The target is cytochrome b561 from Pseudomonadota, represented by a sequence that may be a single domain of the protein: MLNSTAQIETSNPSRLIRRLCKHWSHKFEVSFDDQQGRIAFGEAQCLLTAGTGSLTAQVQTEDEAQLTRMETVVADHLQRMSADETFNFVWQR

The binder is a nanobody, numbered sequentially along its chain rather than by an antibody convention, and it starts as: QVQLVESGGGLVQPGGSLRLSCAASGRGFSRLIINWVRQPPGKGLEWVSGITGSGSKTTYADSVEGRFTIIRDNDKKMVYLQMTSLKTEDTAVYYCAKGFFDGGYSLLTYEGQGTQVTVSS

Predicted starting complex, target first:
């Protein structure tokens, strides 16, 4: 199991968790509250954790090619869930 | 690793029905998201339907919704595609694939030969 983590600055991390998890809830198994979110993509998953003024996203996958693709998928979706914030994702492996 | 093998294709008339099977071998089948994809003659791959590991969520392409039903049986390590009201445009080789597909993002893996469905008068 491979992991990659990024932390972004945001004024409303709980809203991002809620919007992303609701977006994917029709297609994937999802659980979330104001502080944490989990989305199951089969052998892969995304974990979201709210901090003070921040959101931490962690992707977990079976291999490196999947990890790279999931980093892009999660980053693009989080950016789309923001109305007026621009995020800079620096993924740490 | 899980291997997926398709079967159940055939020749049917428009309006007919057919059930495709996807048999899994190996460990971890119940965790996988399983999808049906198809390749019409002379065209690229087209996503058809997906089902979560528990079976709790199913999704369908607009072109097949209401006509096709995806079903899984984790005890038997099987996924099925029940097709009804078949149309000539459903003619394709159908593949069973693991992974996910969402809005232009695809992480699908398939290794089987596929199963041919031909809808013709």
């Amino acid at each position: 199991m491979l992991n990659s983590t990024a932390q972004i600055e945001t004024s409303n991390p709980s809203r991002l968790i809620r919007r992303l998890c609701k977006h994917w809830s029709h297609k994937f198994e999802v659980s979330f509250d104001d502080q944490q979110g989990r989305i199951a993509f089969g052998e892969a998953q995304c974990l979201l954790t709210a901090g003070t003024g921040s959101l931490t996203a962690q992707v977990q996958t079976e291999d490196e090619a999947q990890l790279t693709r999931m980093e892009t998928v999660v980053a693009d979706h989080l950016q789309r869930m923001s109305a007026d914030e621009t995020f800079n994702f620096v993924w740490q492996r | 690793q899980v291997q997926l093998v398709e079967s159940g294709g055939g020749l049917v008339q428009p309006g007919g029905s057919l059930r495709l099977s996807c048999a899994a071998s190996g460990r971890g089948f119940s965790r996988l998201i399983i999808n049906w994809v198809r390749q019409p003659p002379g065209k690229g791959l087209e996503w058809v339907s997906g089902i979560t590991g528990s079976g709790s969520k199913t999704t369908y392409a607009d072109s097949v919704e209401g006509r096709f039903t995806i079903i899984r049986d984790n005890d038997k390590k099987m996924v099925y595609l029940q097709m009804t009201s078949l149309k000539t445009e459903d003619t394709a080789v159908y593949y069973c694939a693991k992974g996910f597909f969402d809005g232009g993002y695809s992480l699908l893996t398939y290794e089987g030969q596929g199963t041919q469905v031909t809808v013709s008068s």

The site spans two target helices, one bearing Trp24 and Lys27 and the other Gln66, Arg69, Met70, Val73, Asp76 and His77. Phe41 on a strand and the loop residues Phe28, Glu29 and Glu43 also contribute. All structures and outcomes described here are computed predictions, plausible but untested by experiment.

The binder bearing tryptophan in place of Phe100 is predicted to engage the target more tightly than the starting design does. Tryptophan keeps the contacts with target Phe28, Met70 and Val73 and adds Phe41, although binder Leu107 loses Met70. The larger ring probably fills this hydrophobic patch more completely, and the candidate becomes the working design.

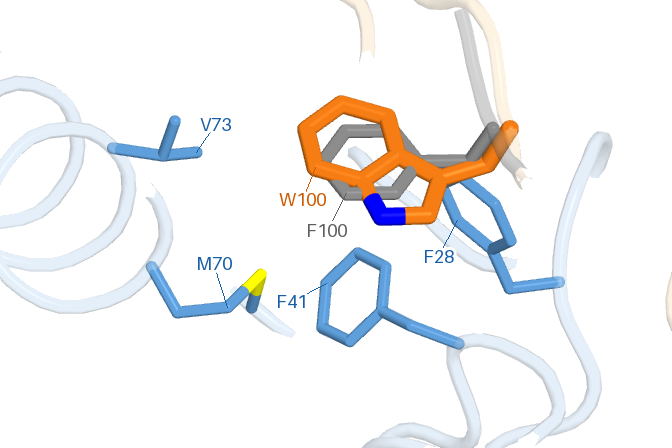
Tryptophan (orange) in place of Phe100 (gray), with target Phe28, Phe41, Met70 and Val73 (blue). Each close-up shows one of several predicted models, with close polar atoms joined by dashes; only those that persist from model to model count as bonds in the text.

The sequence containing isoleucine in place of Leu32, valine in place of Trp100 and threonine in place of Ser106 is predicted to bind far more loosely. No reliable complex emerges. Losing the large ring is a plausible cause, but the replacements cannot be separated.

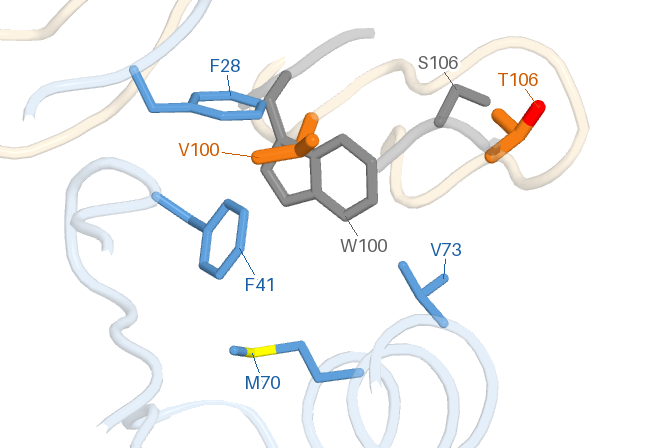
Valine in place of Trp100 and threonine in place of Ser106, with target Phe28, Phe41, Met70 and Val73.

With alanine in place of Leu107, modelled recognition of the target improves. Leucine touches only target Gln66, whereas alanine lies against Gln66 and Arg69. Binder Asp102 gains packing against target Trp24, while the salt bridge from binder Lys98 to target Glu43 is lost. The binder loop may settle differently, and alanine joins Trp100 in the working design.

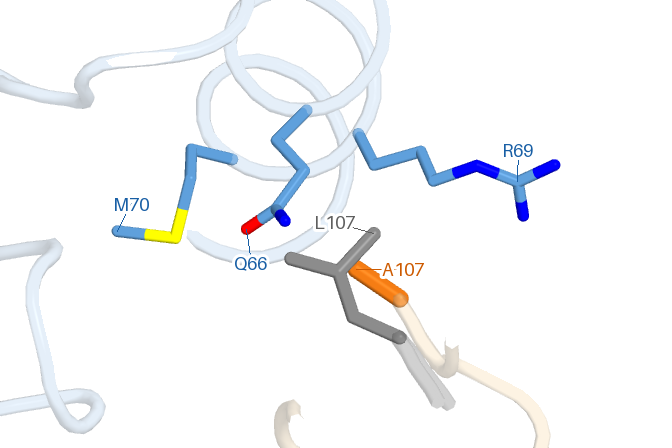
Alanine in place of Leu107, with target Gln66, Arg69 and Met70.

The predicted affinity conferred by phenylalanine in place of Trp100, histidine in place of Tyr105 and glutamine in place of Ser106 trails far behind that of the working design. Position 100 loses target Arg69, and position 106 loses its backbone hydrogen bond to the same residue. Histidine keeps the hydrogen bond to target Asp76 but gives up Thr72 and His77, so any of the three may contribute.

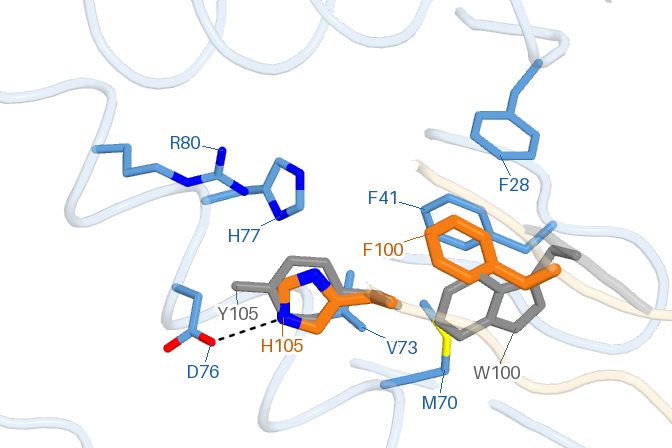
Phenylalanine in place of Trp100 and histidine in place of Tyr105, with target Phe28, Phe41, Val73, Asp76 and His77.

The binder bearing arginine in place of Leu32 is expected to engage the target less tightly than the working design. Packing against target Glu43 gives way to a salt bridge, which perhaps fails to repay the cost of stripping water from the charges.

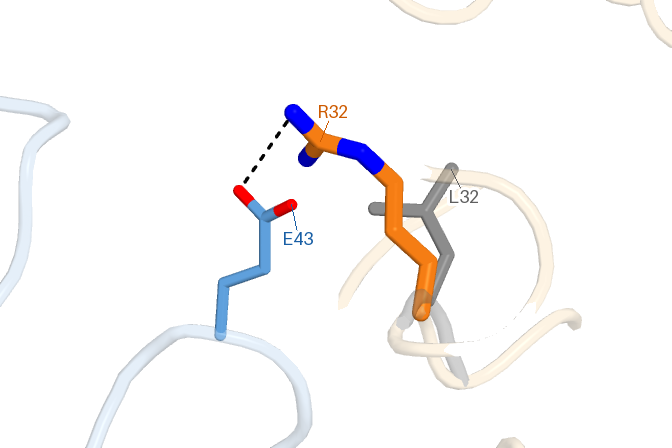
Arginine in place of Leu32, with target Glu43.

The sequence containing glutamate in place of Thr59, isoleucine in place of Trp100 and histidine in place of Ala107 is computed to bind far more loosely. The original residues touch both target helices, but the candidate cannot be placed with confidence, so its own contacts are unknown.

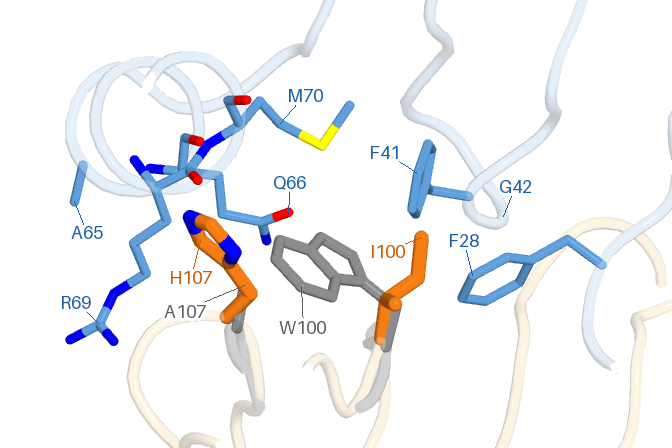
Isoleucine in place of Trp100 and histidine in place of Ala107, overlaid on the earlier pose, with target Phe28, Phe41, Gln66 and Arg69.

With phenylalanine in place of Trp100 as the only replacement, predicted recognition is far poorer. The smaller ring retains the hydrophobic partners but loses target Arg69, and binder Asp102 stops packing against target Trp24. The salt bridge from binder Lys98 to target Glu43 returns, evidently without making up for tryptophan's reach.

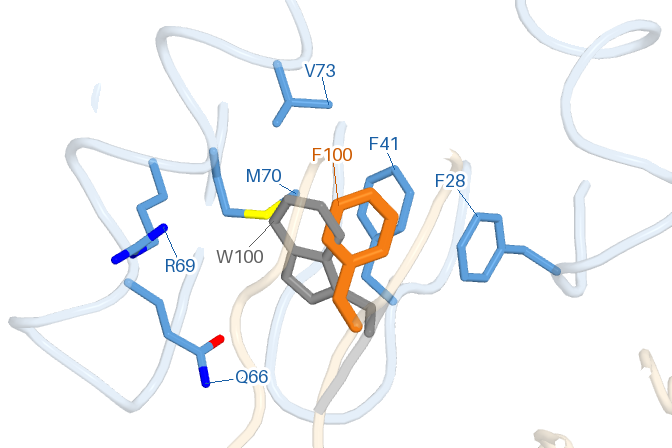
Phenylalanine in place of Trp100, with target Phe28, Phe41, Arg69, Met70 and Val73.

The computed affinity conferred by tyrosine in place of Thr59, leucine in place of Asp102 and glutamate in place of Ala107 falls far short of the working design's. Tyrosine adds hydrogen bonds to the target backbone, and glutamate pairs with target Arg69. However, leucine forfeits aspartate's hydrogen bonds to target Trp24 and His77 and its salt bridge with Lys27, while binder Trp100 and Ser106 lose their hold on Arg69. These losses probably outweigh the gains.

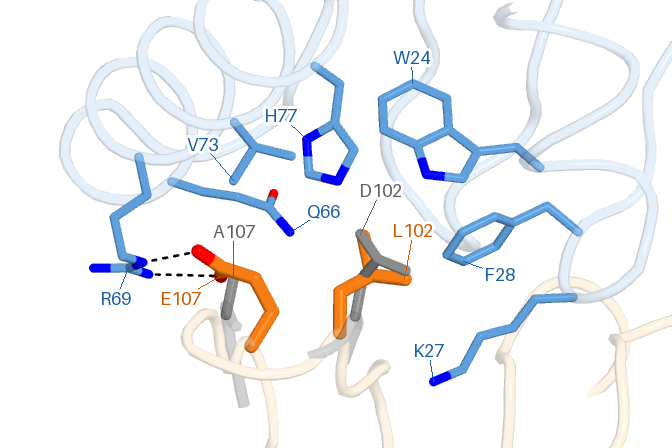
Leucine in place of Asp102 and glutamate in place of Ala107, with target Trp24, Lys27, Arg69 and His77.

The binder bearing glutamine in place of Leu32 is predicted to engage the target about as tightly as the working design does. Glutamine still rests against target Glu43 and adds a hydrogen bond, which may merely replace one made with water. Leucine is retained.

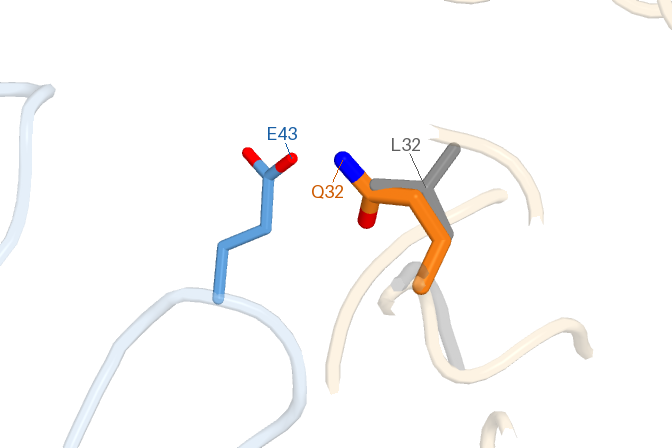
Glutamine in place of Leu32, with target Glu43.

The sequence containing threonine in place of Ser56 binds with essentially unchanged predicted tightness. The hydrogen bond to target Glu29 fades to a glancing contact, suggesting that this bond matters little. Serine stays.

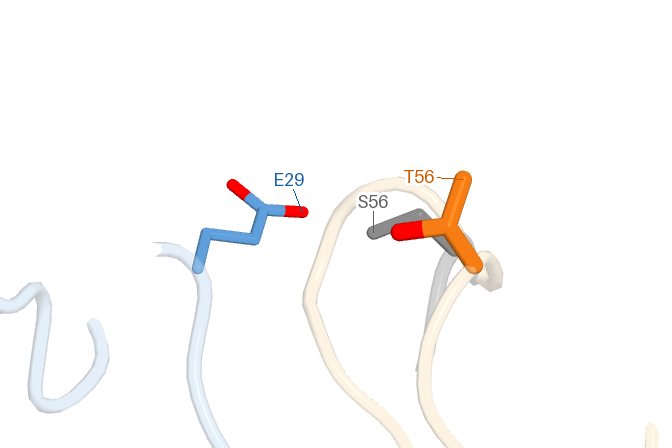
Threonine in place of Ser56, with target Glu29.

With tyrosine in place of Trp100, modelled recognition is far poorer, and no dependable binding arrangement is found. Tyrosine lacks tryptophan's breadth, and its hydroxyl may be unwelcome among target Phe28, Phe41, Met70 and Val73.

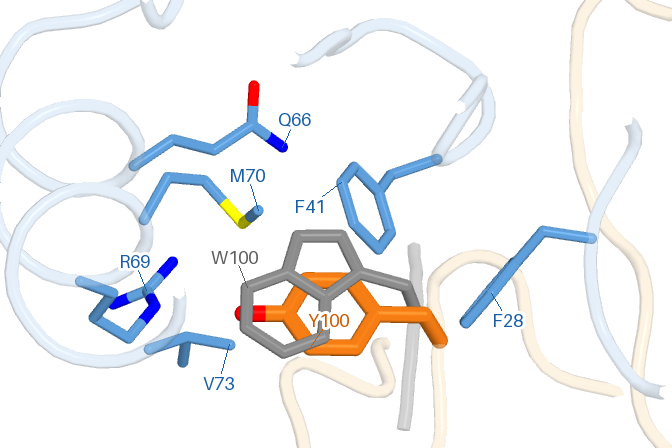
Tyrosine in place of Trp100, with target Phe28, Phe41, Arg69, Met70 and Val73.

The expected affinity conferred by tyrosine in place of Ser56, proline in place of Lys57 and serine in place of Trp100 lies far below the working design's. Without a trustworthy complex the cause is uncertain, though a small polar serine could hardly cover the patch that tryptophan occupies.

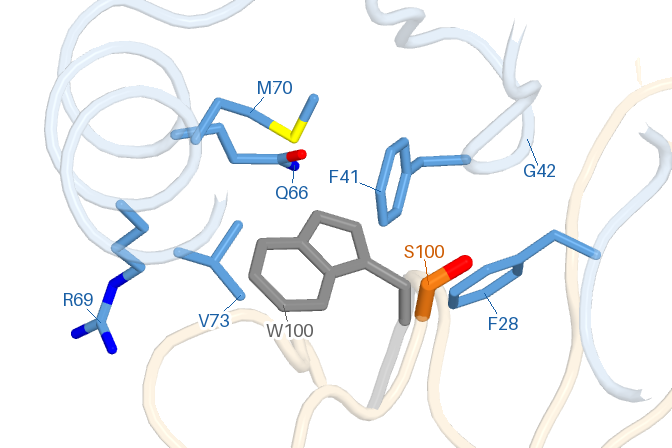
Serine in place of Trp100, overlaid on the earlier pose, with target Phe28, Phe41, Met70 and Val73.

The binder bearing glutamine in place of Lys57, glutamate in place of Thr59 and asparagine in place of Phe101 is predicted to engage the target far less tightly. Its position is unresolved even though Trp100 remains. All three original residues contact target Lys27, which suggests that this side of the site also matters.

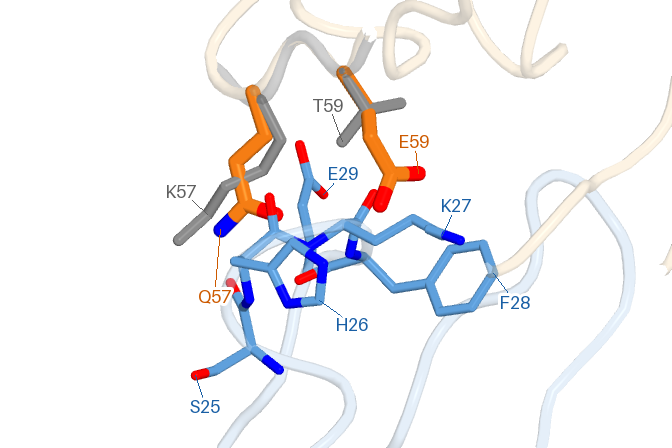
Glutamine in place of Lys57 and glutamate in place of Thr59, overlaid on the earlier pose, with target Ser25 through Glu29.

The sequence containing aspartate in place of Tyr105 is computed to bind more loosely. Tyrosine lies along target Thr72, Val73, Asp76 and His77 and hydrogen-bonds to Asp76, whereas aspartate reaches only Val73. Reduced coverage and repulsion from Asp76 are both likely costs.

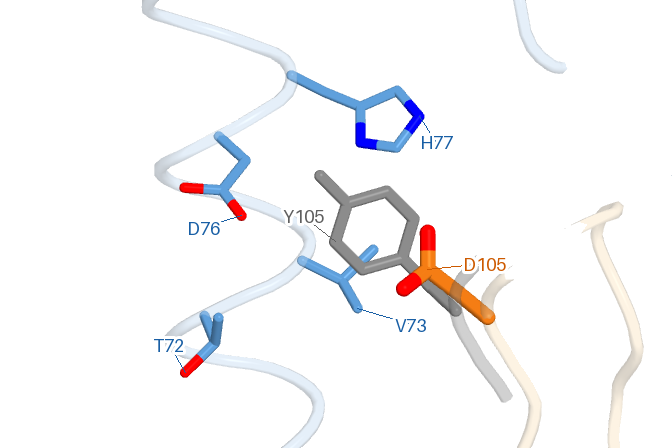
Aspartate in place of Tyr105, with target Thr72, Val73, Asp76 and His77.

With asparagine in place of Leu32, glutamate in place of Thr59 and leucine in place of Ser106, predicted recognition is far poorer. Like the earlier candidates carrying Glu59, this one yields no credible complex, but that replacement never appears alone and cannot be assigned the blame.

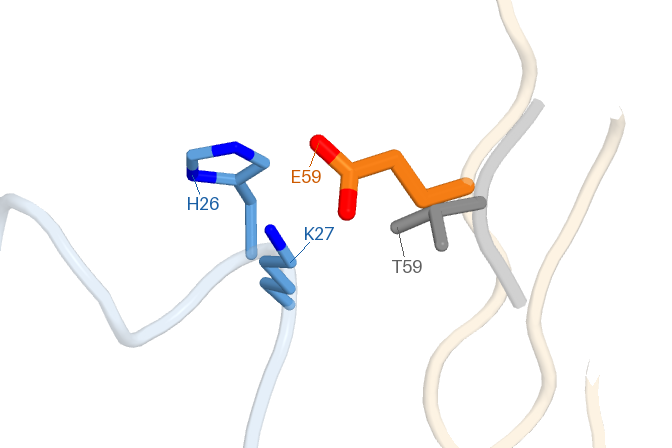
Glutamate in place of Thr59, with target His26 and Lys27.

The modelled affinity conferred by leucine in place of Lys57, aspartate in place of Ser106 and glutamine in place of Ala107 trails the working design's by a wide margin. Hydrogen bonds to target Ser25 and Arg69 are at stake, but the structure is too uncertain to explain the result.

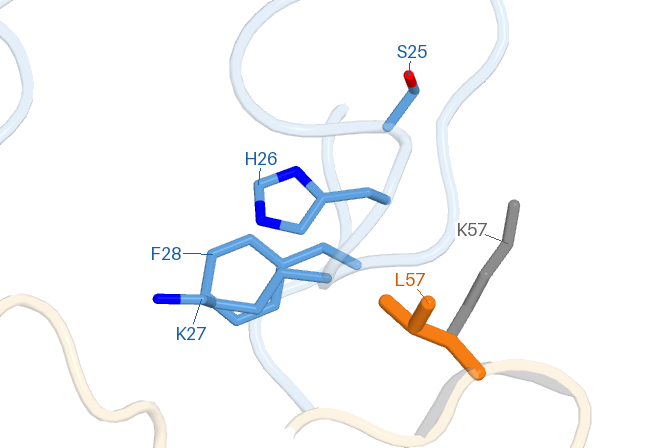
Leucine in place of Lys57, overlaid on the earlier pose, with target Ser25 through Phe28.

The binder bearing leucine in place of Phe101 is expected to engage the target less tightly. Its backbone no longer hydrogen-bonds to target Lys27, and binder Trp100 and Tyr105 lose packing against target Arg69 and Asp76, respectively. New hydrogen bonds to target Glu29 do not compensate. Phenylalanine may therefore help to shape the binder loop.

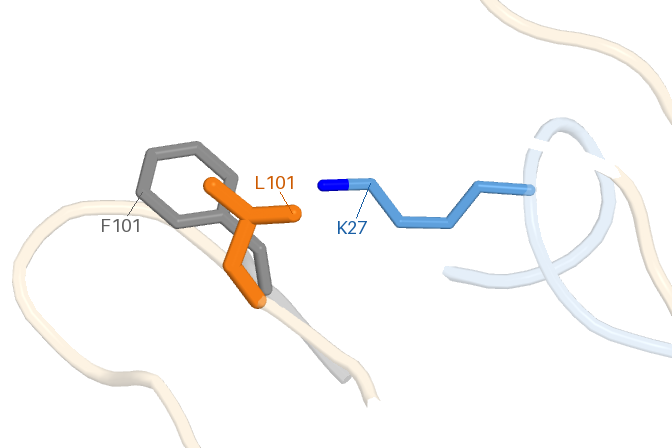
Leucine in place of Phe101, with target Lys27.

The sequence containing phenylalanine in place of Leu32, alanine in place of Gly53 and phenylalanine in place of Ala107 is predicted to bind more tightly. Phe32 keeps the packing against target Glu43, Ala53 grazes target Glu29, and Phe107 adds target Ala65 to its contacts with Gln66 and Arg69. The backbones of binder Arg31 and Gly104 gain hydrogen bonds to target Glu43 and Arg69, respectively, although some packing is lost, including that of binder Trp100 against target Met70. No single replacement can be credited, and all three are carried forward.

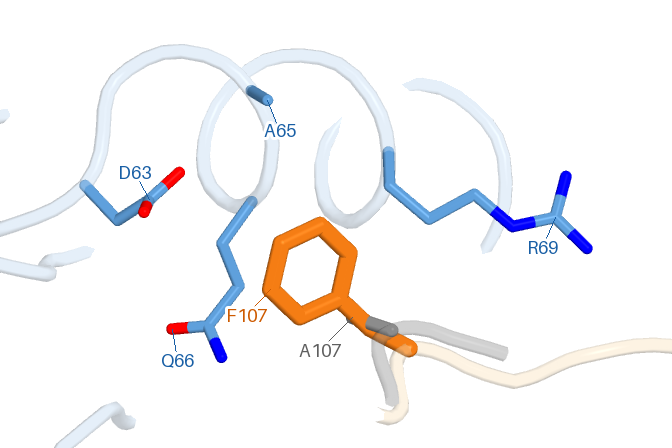
Phenylalanine in place of Ala107, with target Asp63, Ala65, Gln66 and Arg69.

This candidate, carrying Phe32, Ala53, Trp100 and Phe107, is the best overall, with a confidently modelled interface and far tighter predicted binding than the starting design: QVQLVESGGGLVQPGGSLRLSCAASGRGFSRFIINWVRQPPGKGLEWVSGITASGSKTTYADSVEGRFTIIRDNDKKMVYLQMTSLKTEDTAVYYCAKGWFDGGYSFLTYEGQGTQVTVSS

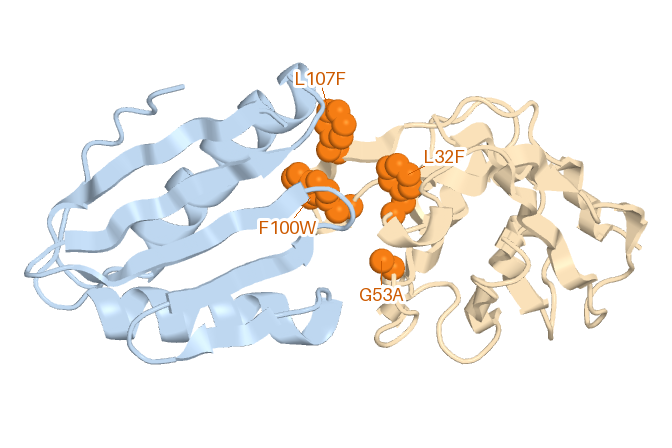
The final complex, with the target pale blue, the binder pale orange and the side chains that differ from the start as orange spheres.

Above all, the predictions favor tryptophan at binder position 100, against target Phe28, Phe41, Arg69 and Val73; even phenylalanine and tyrosine are poor substitutes. They favor phenylalanine at 101, tyrosine at 105 along the target helix and, less certainly, aspartate at 102 facing target Trp24 and Lys27. Position 107 accepts nonpolar alanine or, alongside other replacements, phenylalanine, and position 32 does better uncharged than with arginine. Binder Lys57, Thr59 and Ser106 seem worth keeping, though they change only in combinations. The modelled results argue against shrinking position 100, placing an acid near target Asp76, or giving up packing for an extra salt bridge.